The binder covers two neighbouring patches on a DUF4402 domain-containing protein from Sphingomonadales: a pair of strand edges with hydrophobic side chains between them, and an adjoining surface of short strands and loops. All structures and binding outcomes here are computed predictions, and none has been measured.

Target sequence: MSKFIKAALASSVLAASVMGATAAHADTASADASANILQQVSVTNTADLDFATIVSAPTGSTVVVSSAGAVTCNGDLVCSGTATAAGFSVSGTTGETVDVDVDASVTLTNADGDTMSASLSPSVSTILLAGGDSFTVGGTLSVGADQADGAYSGSFDVDVDYQ

Starting design, a 76-residue minibinder: GASAIVDKNLSLEEKIEIAKEFLEALKTGAKEGLFDPDEEKYKGLSEEELEKKKKEYFDKKIERTEEFLKELEEKQ

Co-folded model of the target and the binder:
């Protein structure tokens, strides 16, 4: 019984083992998988762009509030009060970069429907987020000759997005 | 938002007072924040060139403001 079983098994096993040897060499490769989870970007207005009080003149000119808050009162215009650049706080994933996009201009309107236009100047075009991130928006207000009196206001948009 | 106030509820006398205060600020060194050295038209200027532009700005603005104040006072 043992010699007959050994002979049959030896022939089948040896043939299969030799033929199977070519299939035993599998090649192995690996790849890394990664993902980044980003906090939703949030932008909050913290201060408005305020050109303060302007005494109009017979000739038109401009008032500039820089993104740093400096005021240039051009032509024959006289400026009073405290002007401020607009302020915005930004939150998102630290170490990521965001693009800052601001409307090119804003229209300011008084109660009677009179208008002025201001071009807008952000302090930055991108932010590398580090926590406590912020930026400002200045503007150049075009004041017409004998500009109609009143309180003028308007709204502009700011967009902040990951790169 | 953006806002500005043009002349609202200002009498001629109040406009004169505001113009006098503004003129005094131009002359005395309460000029901090009245000139922006980072404006695009000043980019690439040396420190010496920028100081010259700053002086030209204030000298011209003082002159224009004095003329405007005189015109307001003539209306009194």
């Amino acid at each position: 019984m043992s010699k007959f079983i050994k002979a049959a098994l030896a022939s089948s096993v040896l043939a299969a083992s030799v033929m199977g040897a070519t299939a035993a060499h599998a090649d192995t490769a690996s790849a890394d998988a990664s993902a980044n989870i980003l906090q939703q970007v949030s932008v909050t207005n913290t201060a408005d762009l305020d050109f303060a009080t302007i005494v109009s003149a017979p000739t038109g000119s401009t008032v500039v509030v820089s993104s740093a808050g400096a005021v240039t009162c051009n032509g024959d215009l006289v400026c009073s009060g405290t002007a401020t650049a607009a302020g915005f706080s930004v939150s998102g994933t630290t170490g990521e970069t965001v693009d800052v996009d601001v409307d090119a201009s804003v229209t300011l309107t008084n109660a009677d429907g009179d208008t002025m236009s201001a071009s807008l100047s952000p302090s930055v075009s991108t932010i590398l987020l580090a926590g406590g991130d912020s930026f400002t928006v200045g503007g150049t207000l075009s004041v017409g000759a004998d500009q109609a009196d009143g309180a003028y206001s308007g709204s502009f948009d700011v967009d902040v997005d990951y790169q | 938002g953006a806002s500005a106030i043009v002349d609202k509820n200002l009498s001629l006398e109040e406009k004169i007072e505001i113009a006098k205060e503004f003129l005094e600020a131009l002359k005395t060194g309460a000029k901090e924040g009245l000139f922006d050295p980072d404006e695009e038209k000043y980019k690439g200027l040396s420190e010496e060139e920028l100081e010259k532009k700053k002086k030209e700005y204030f000298d011209k603005k003082i002159e224009r403001t004095e003329e405007f104040l005189k015109e307001l006072e003539e209306k009194q």

The binder's N-terminal strand pairs with target L49–I54 on one side and G150–G154 on the other. Its helices rest on target V55 and V71–C79. Each step mutates the parent, the best design so far, and is compared with it.

Step 1 is K61A, in the binder's third helix, where the lysine hydrogen-bonds to the backbone of target C73, G75 and L77. The modelled interaction gets weaker, and the binder has no reliable placement. Alanine cannot reach this loop, whose carbonyls probably suit a charged amine.

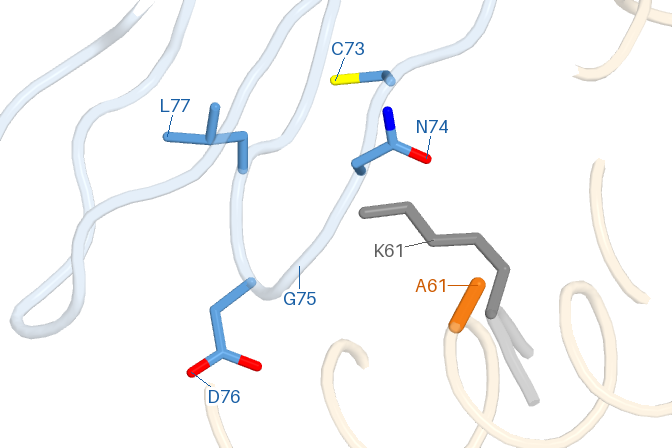
K61A beside target C73–L77, with the old side chain gray, the new one orange and target residues blue. Only one of the repeated predictions is pictured each time, with dashes for its possible hydrogen bonds; some don't hold up in repeat predictions, and the text doesn't count them.

Step 2, K8M, changes a residue just past the binder strand that lies against target G150. The predicted effect is strongly positive, and this becomes the parent. Methionine keeps that contact and adds target A151, suggesting that a flexible, uncharged chain suits the spot better.

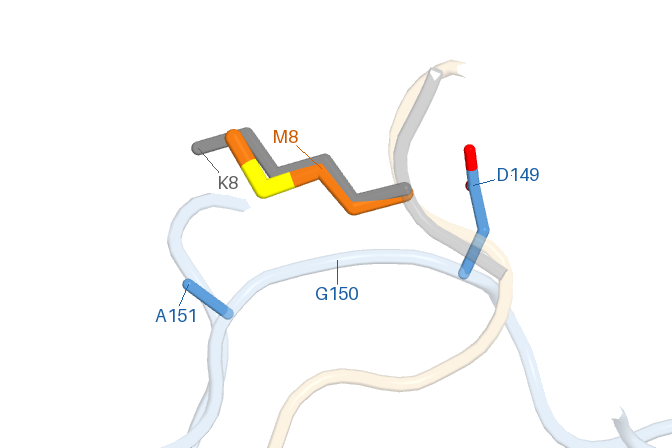
K8M near target D149, G150 and A151.

Step 3 combines I5R/E39R/R64E/F68V. Binder I5 pairs with target A52 and I54, R64 forms a salt bridge with target D76, and F68 covers target V55, A57, P58 and V78; E39 has no lasting contact. The variant ranks far lower and finds no convincing pose. Charge repulsion from target D76 and a smaller hydrophobic contact are plausible causes, though neither is isolated.

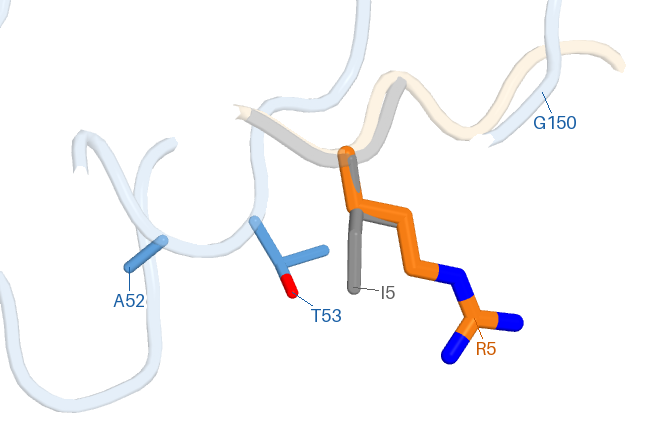
I5R with target A52, T53 and G150.

Step 4 tries V6R/F68V. Binder V6 nestles against target M116, Q147, D149 and Y152, while F68 covers the patch around target V78. The pair is predicted to be very damaging, leaving the complex uncertain. Either a charge in a partly hydrophobic site or the missing ring could be responsible.

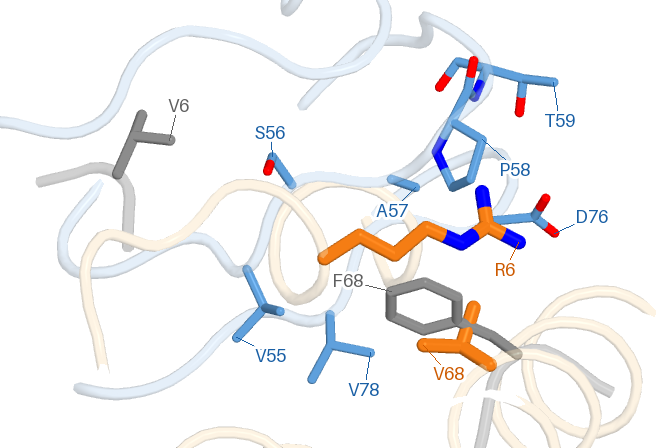
V6R/F68V laid onto the parent's pose, with target V55–T59, D76 and V78.

In step 5, L10A/L34A/K61F/R64G, binder L10 only grazes target V55, and L34 target V71 and T72, whereas K61 and R64 hold the target's C73–L77 loop. Predicted binding is severely impaired, with no dependable pose. Losing both basic side chains is the likeliest explanation, in line with K61A.

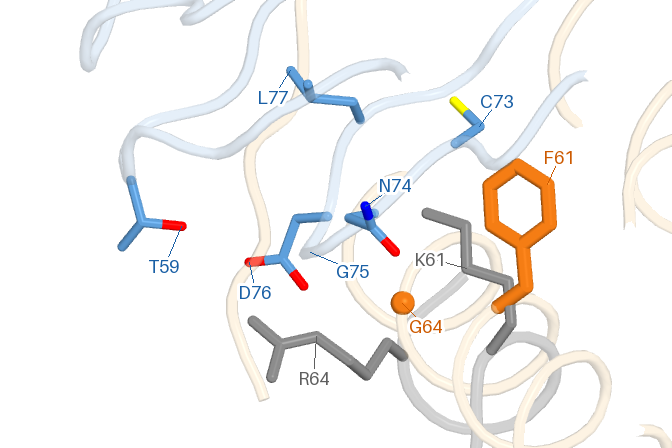
K61F/R64G laid onto the parent's pose, beside target C73–L77.

Step 6 is D7G. The binder's aspartate pairs through its backbone with target I54, hydrogen-bonds to target S56, and touches target V55 and D149. The modelled interaction gets much weaker, and placement becomes unreliable. Glycine gives up the side-chain contacts and probably loosens the end of the strand.

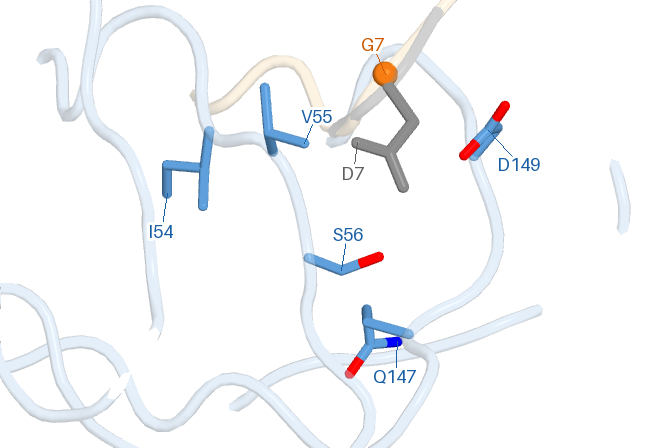
D7G near target I54–S56, Q147 and D149.

Step 7 makes A2W/A19Y. Binder A2 points toward target L49, L108 and F156, and A19 meets target V78. The predicted effect is strongly negative, and no clear complex emerges. Either site may lack room for an aromatic ring.

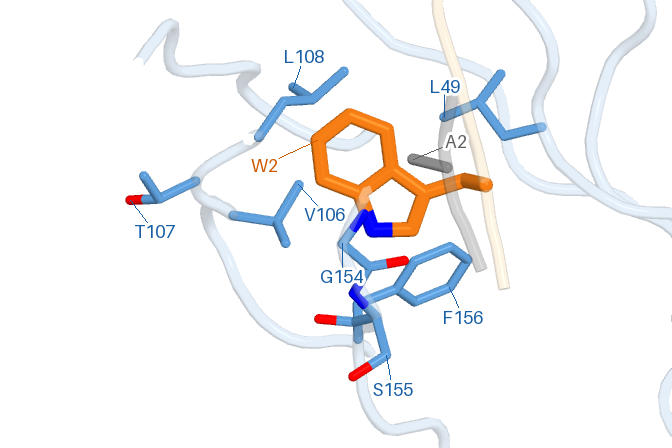
A2W among target L49, V106, L108 and F156.

Step 8, A2I/I5A/F22H/R64Y, alters binder A2 by target L108, I5 by target T53, F22 against target C73, V78 and C79, and R64 by target D76. It ranks far below the parent and has no settled pose. Crowding, reduced hydrophobic contact and the lost salt bridge could all contribute.

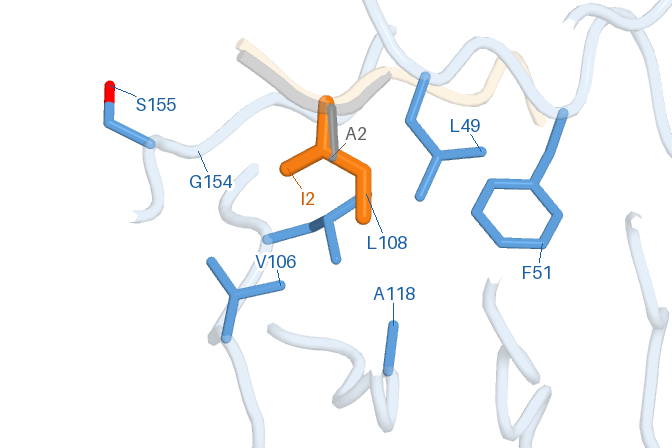
A2I with target L49, F51, V106 and L108.

Step 9 pairs D7W/F68N, replacing the binder's hydrogen-bond partner for target S56 and its ring over target V55 and V78. This is predicted to impair binding greatly, and docking is uncertain. A bulky group at a polar site and a polar group at a hydrophobic one may both be mismatches.

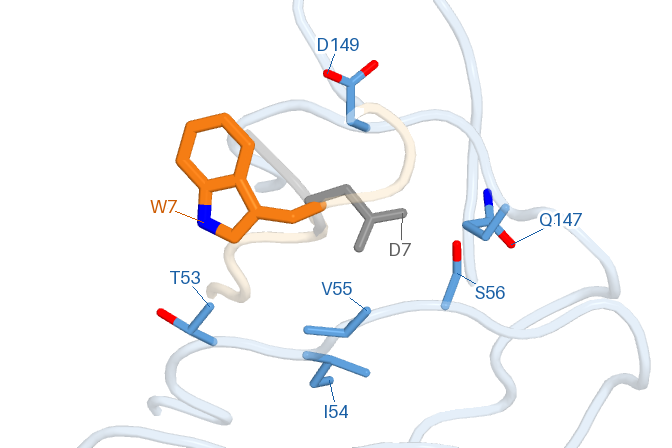
D7W near target T53–S56, Q147 and D149.

Step 10 is M8I, at the binder methionine touching target G150 and A151. The variant ranks much lower. Isoleucine moves into the site binder V6 held, against target I54, M116 and Y152, and binder N9 now pairs with target I54. The strand has apparently slid by two residues, but these contacts do not explain the drop.

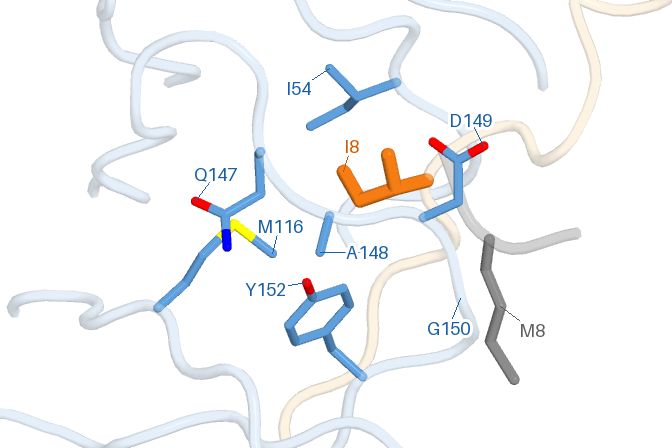
M8I with the parent laid onto the new pose, near target I54, M116 and Y152.

Step 11, N9H, changes a binder loop residue that just brushes target D149. The predicted effect is probably negative. Histidine makes the same marginal contact, so no cause is evident.

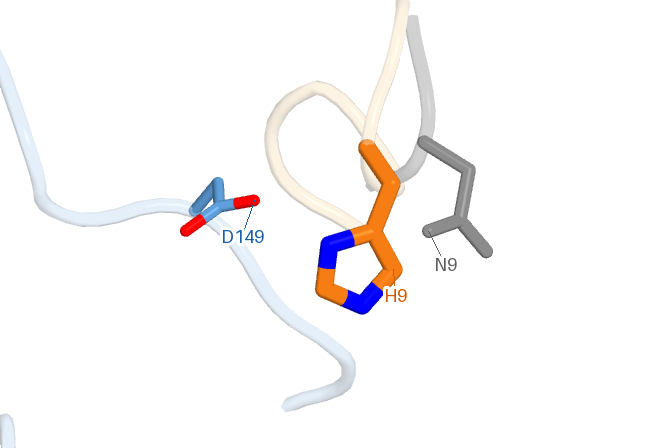
N9H beside target D149.

Step 12 introduces A2M/E39D/K61E/T65K. Binder A2 faces target L108, K61 bonds to the target loop's backbone, T65 skims target V78, and E39 has no stable partner. The modelled interaction weakens sharply and loses its defined pose. Glutamate cannot donate the lysine's hydrogen bonds, and methionine may be too large.

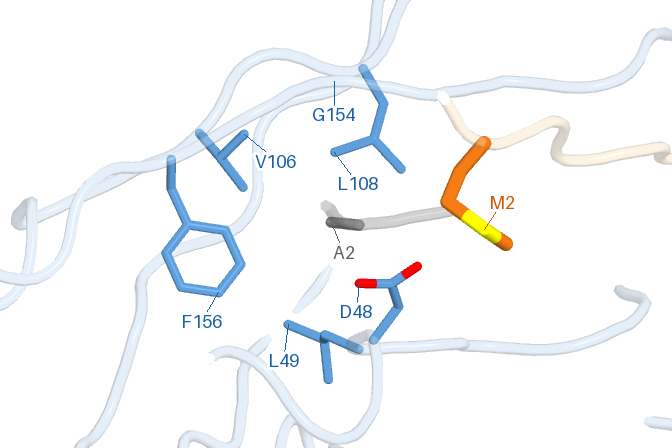
A2M laid onto the parent's pose, near target L49, V106, L108 and F156.

Step 13 is A2L/F22K/D36E/F68L. Binder A2 sits between the target strands, F22 and F68 flank target V78, and D36 makes no consistent contact. The set is predicted to be highly damaging, with no trustworthy placement. Removing both rings could be the cause, as could enlarging A2.

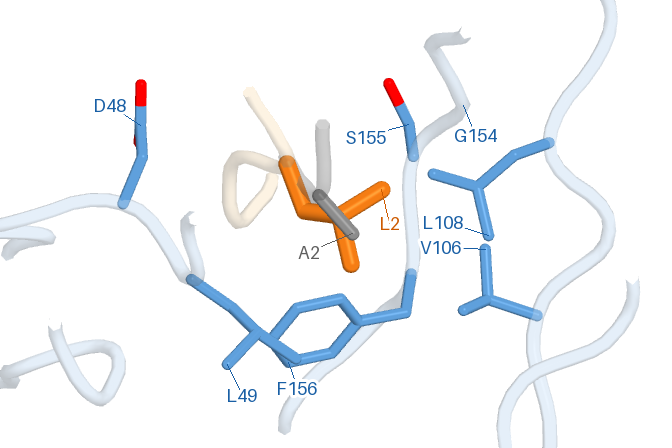
A2L with target L49, V106, L108 and F156.

Step 14 tests I5P/V6I/D36L/R64K. Binder I5 and V6 pair with opposite target strands, D36 is unengaged, and R64 meets target G75 and D76. It ranks far lower. Isoleucine adds contact with target I54, leucine reaches target S66 and A70, and lysine keeps the salt bridge. Proline, however, loses the backbone bond to target A52, which may outweigh those gains.

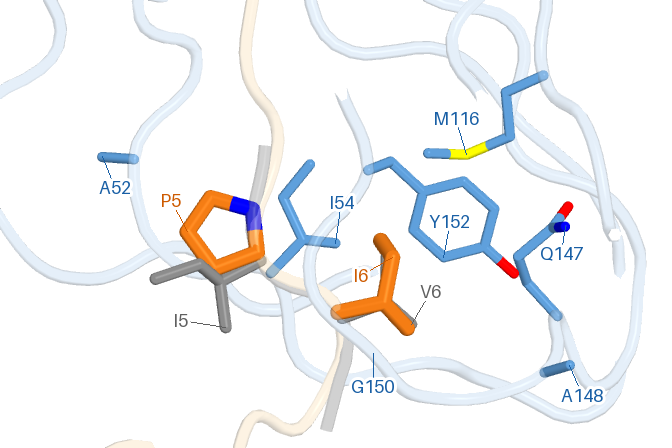
V6I/I5P with target A52, I54, M116 and Y152.

Step 15 makes G1L/A2K/V6F/L34R. Binder G1 bonds to target D48 and L49, A2 and V6 face target L108 and M116 respectively, and L34 lightly touches target V71 and T72. Predicted binding falls steeply, and the pose is unresolved. Charge and bulk on the strand's inward face are plausible culprits.

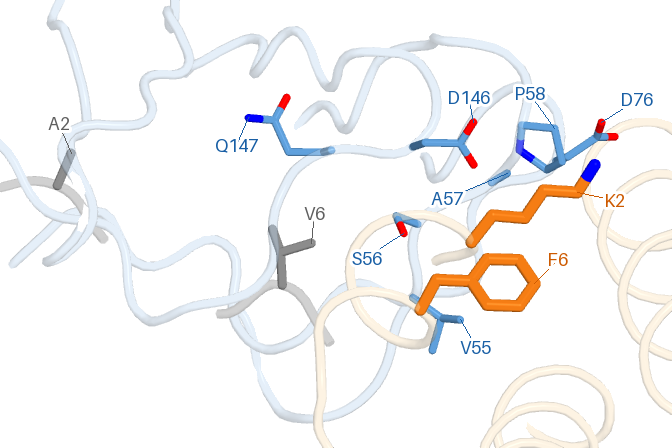
V6F/A2K laid onto the parent's pose, with target V55–P58, D76, D146 and Q147.

Step 16, I5F/M8L, changes the binder residues touching target T53 and target G150 and A151. The pair is predicted to be tolerated, ranking about level with the parent, which stays. The strand slides by two residues: phenylalanine pairs with target L49 and F51, leucine lies against target M116 and Y152, and binder V6 reaches target L108. Gains and losses may cancel.

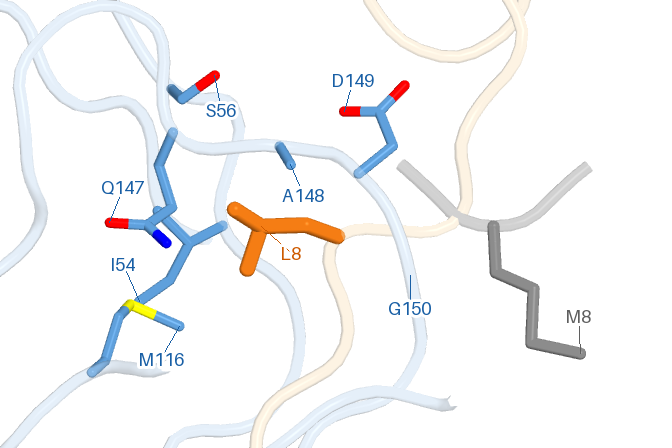
M8L with the parent laid onto the new pose, near target I54, M116 and Q147–G150.

Step 17 is A2V alone, at the binder alanine facing target L49, L108 and F156. The modelled interaction gets far weaker, with no credible pose. Even this modest enlargement appears too much, consistent with every larger residue tried here.

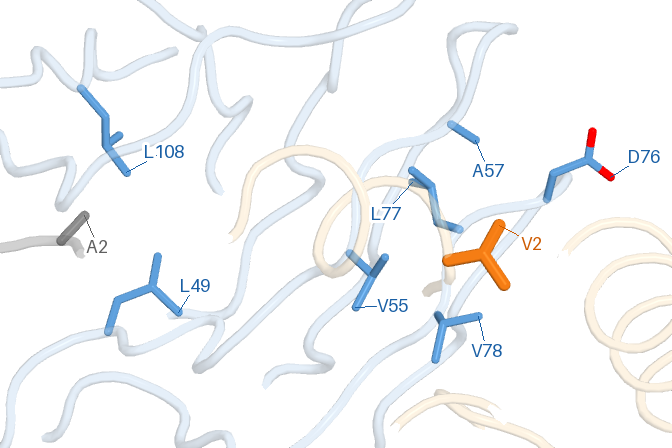
A2V laid onto the parent's pose, with target L49, V55, V78 and L108.

Step 18 combines S3M/I5F/D7N/E32S. Binder S3 pairs with target L49 and F51 and hydrogen-bonds to target D50. Binder I5 and D7 pair along target A52–I54, and E32 has no regular contact. The combination is predicted to be advantageous and becomes the parent.

The strand again takes the shifted register. Methionine lies against target D48, G154 and S155, phenylalanine against target D48 and S153, and asparagine hydrogen-bonds to target T53. Serine stays unengaged. The larger side chains may help by covering both target strands, although no mutation can be credited alone.

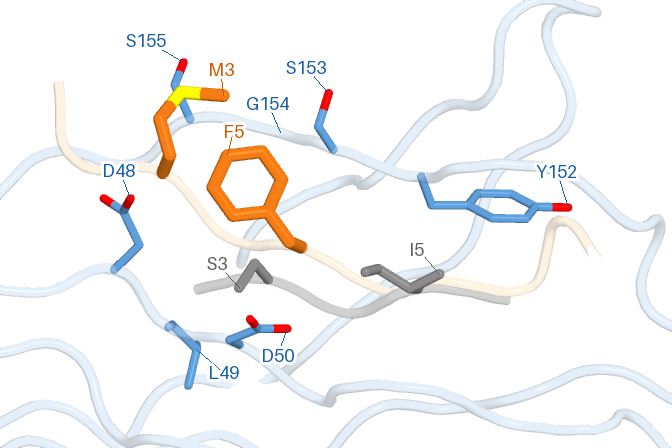
I5F/S3M with the parent laid onto the new pose, between target D48–D50 and Y152–S155.

Step 19 is N7H/Y57W. Binder N7 hydrogen-bonds to target T53, and Y57 to the backbone of target C73. The variant is predicted to improve binding and is kept. Histidine retains the backbone pairing with target A52 and I54 and rests against A52, tryptophan only skirts target T72–N74, and binder L34 gains a backbone bond to target T72. With both old side-chain bonds gone, the reason for the gain is unclear.

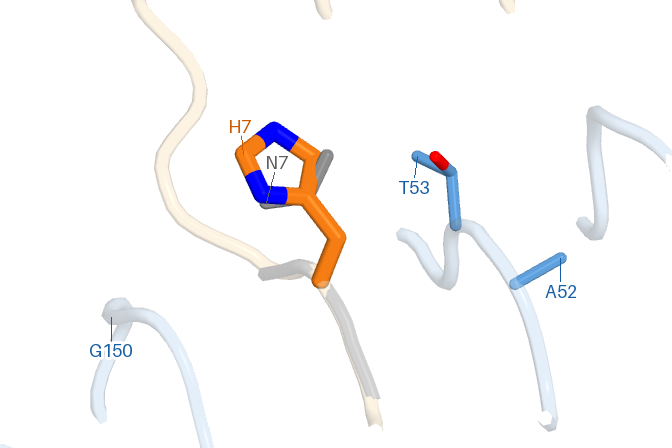
N7H with target A52, T53 and G150.

The best design carries S3M/I5F/D7H/K8M/E32S/Y57W. It ranks far above the start and has a confidently predicted interface.

Final sequence: GAMAFVHMNLSLEEKIEIAKEFLEALKTGAKSGLFDPDEEKYKGLSEEELEKKKKEWFDKKIERTEEFLKELEEKQ

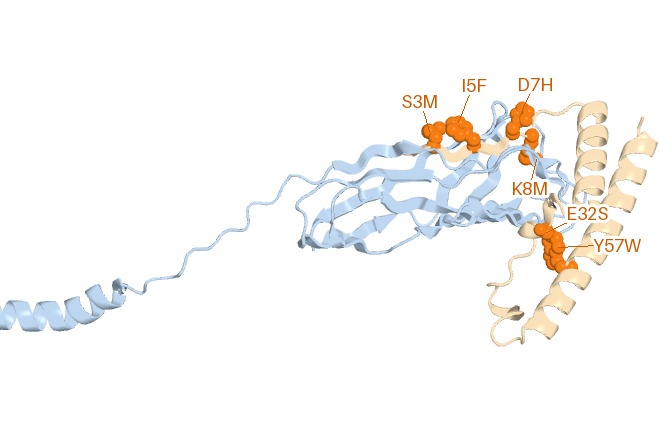
The final complex, with the target pale blue, the binder pale orange and side chains that differ from the start as orange spheres.

The predictions favor a binder strand that pairs with both target edges, L49–I54 and G150–F156. The site by target L49 and L108 appears to want a small residue: binder A2 originally, A4 after the shift. Binder V6 and M8 supply aliphatic chains toward target I54, M116 and their neighbours, while the other face accepts the larger M3, F5 and H7. Because the register can slide, these preferences belong to target sites more than to binder positions.

On the helices, the predictions favor keeping binder K61 for the backbone of target C73–L77. Binder R64 by target D76, and F22 and F68 around target V78, also look worth keeping, although they were only changed alongside other mutations. The models argue against glycine or proline within the paired strand, charge or excess bulk on its inward face, and acidic residues facing the target's D76 loop.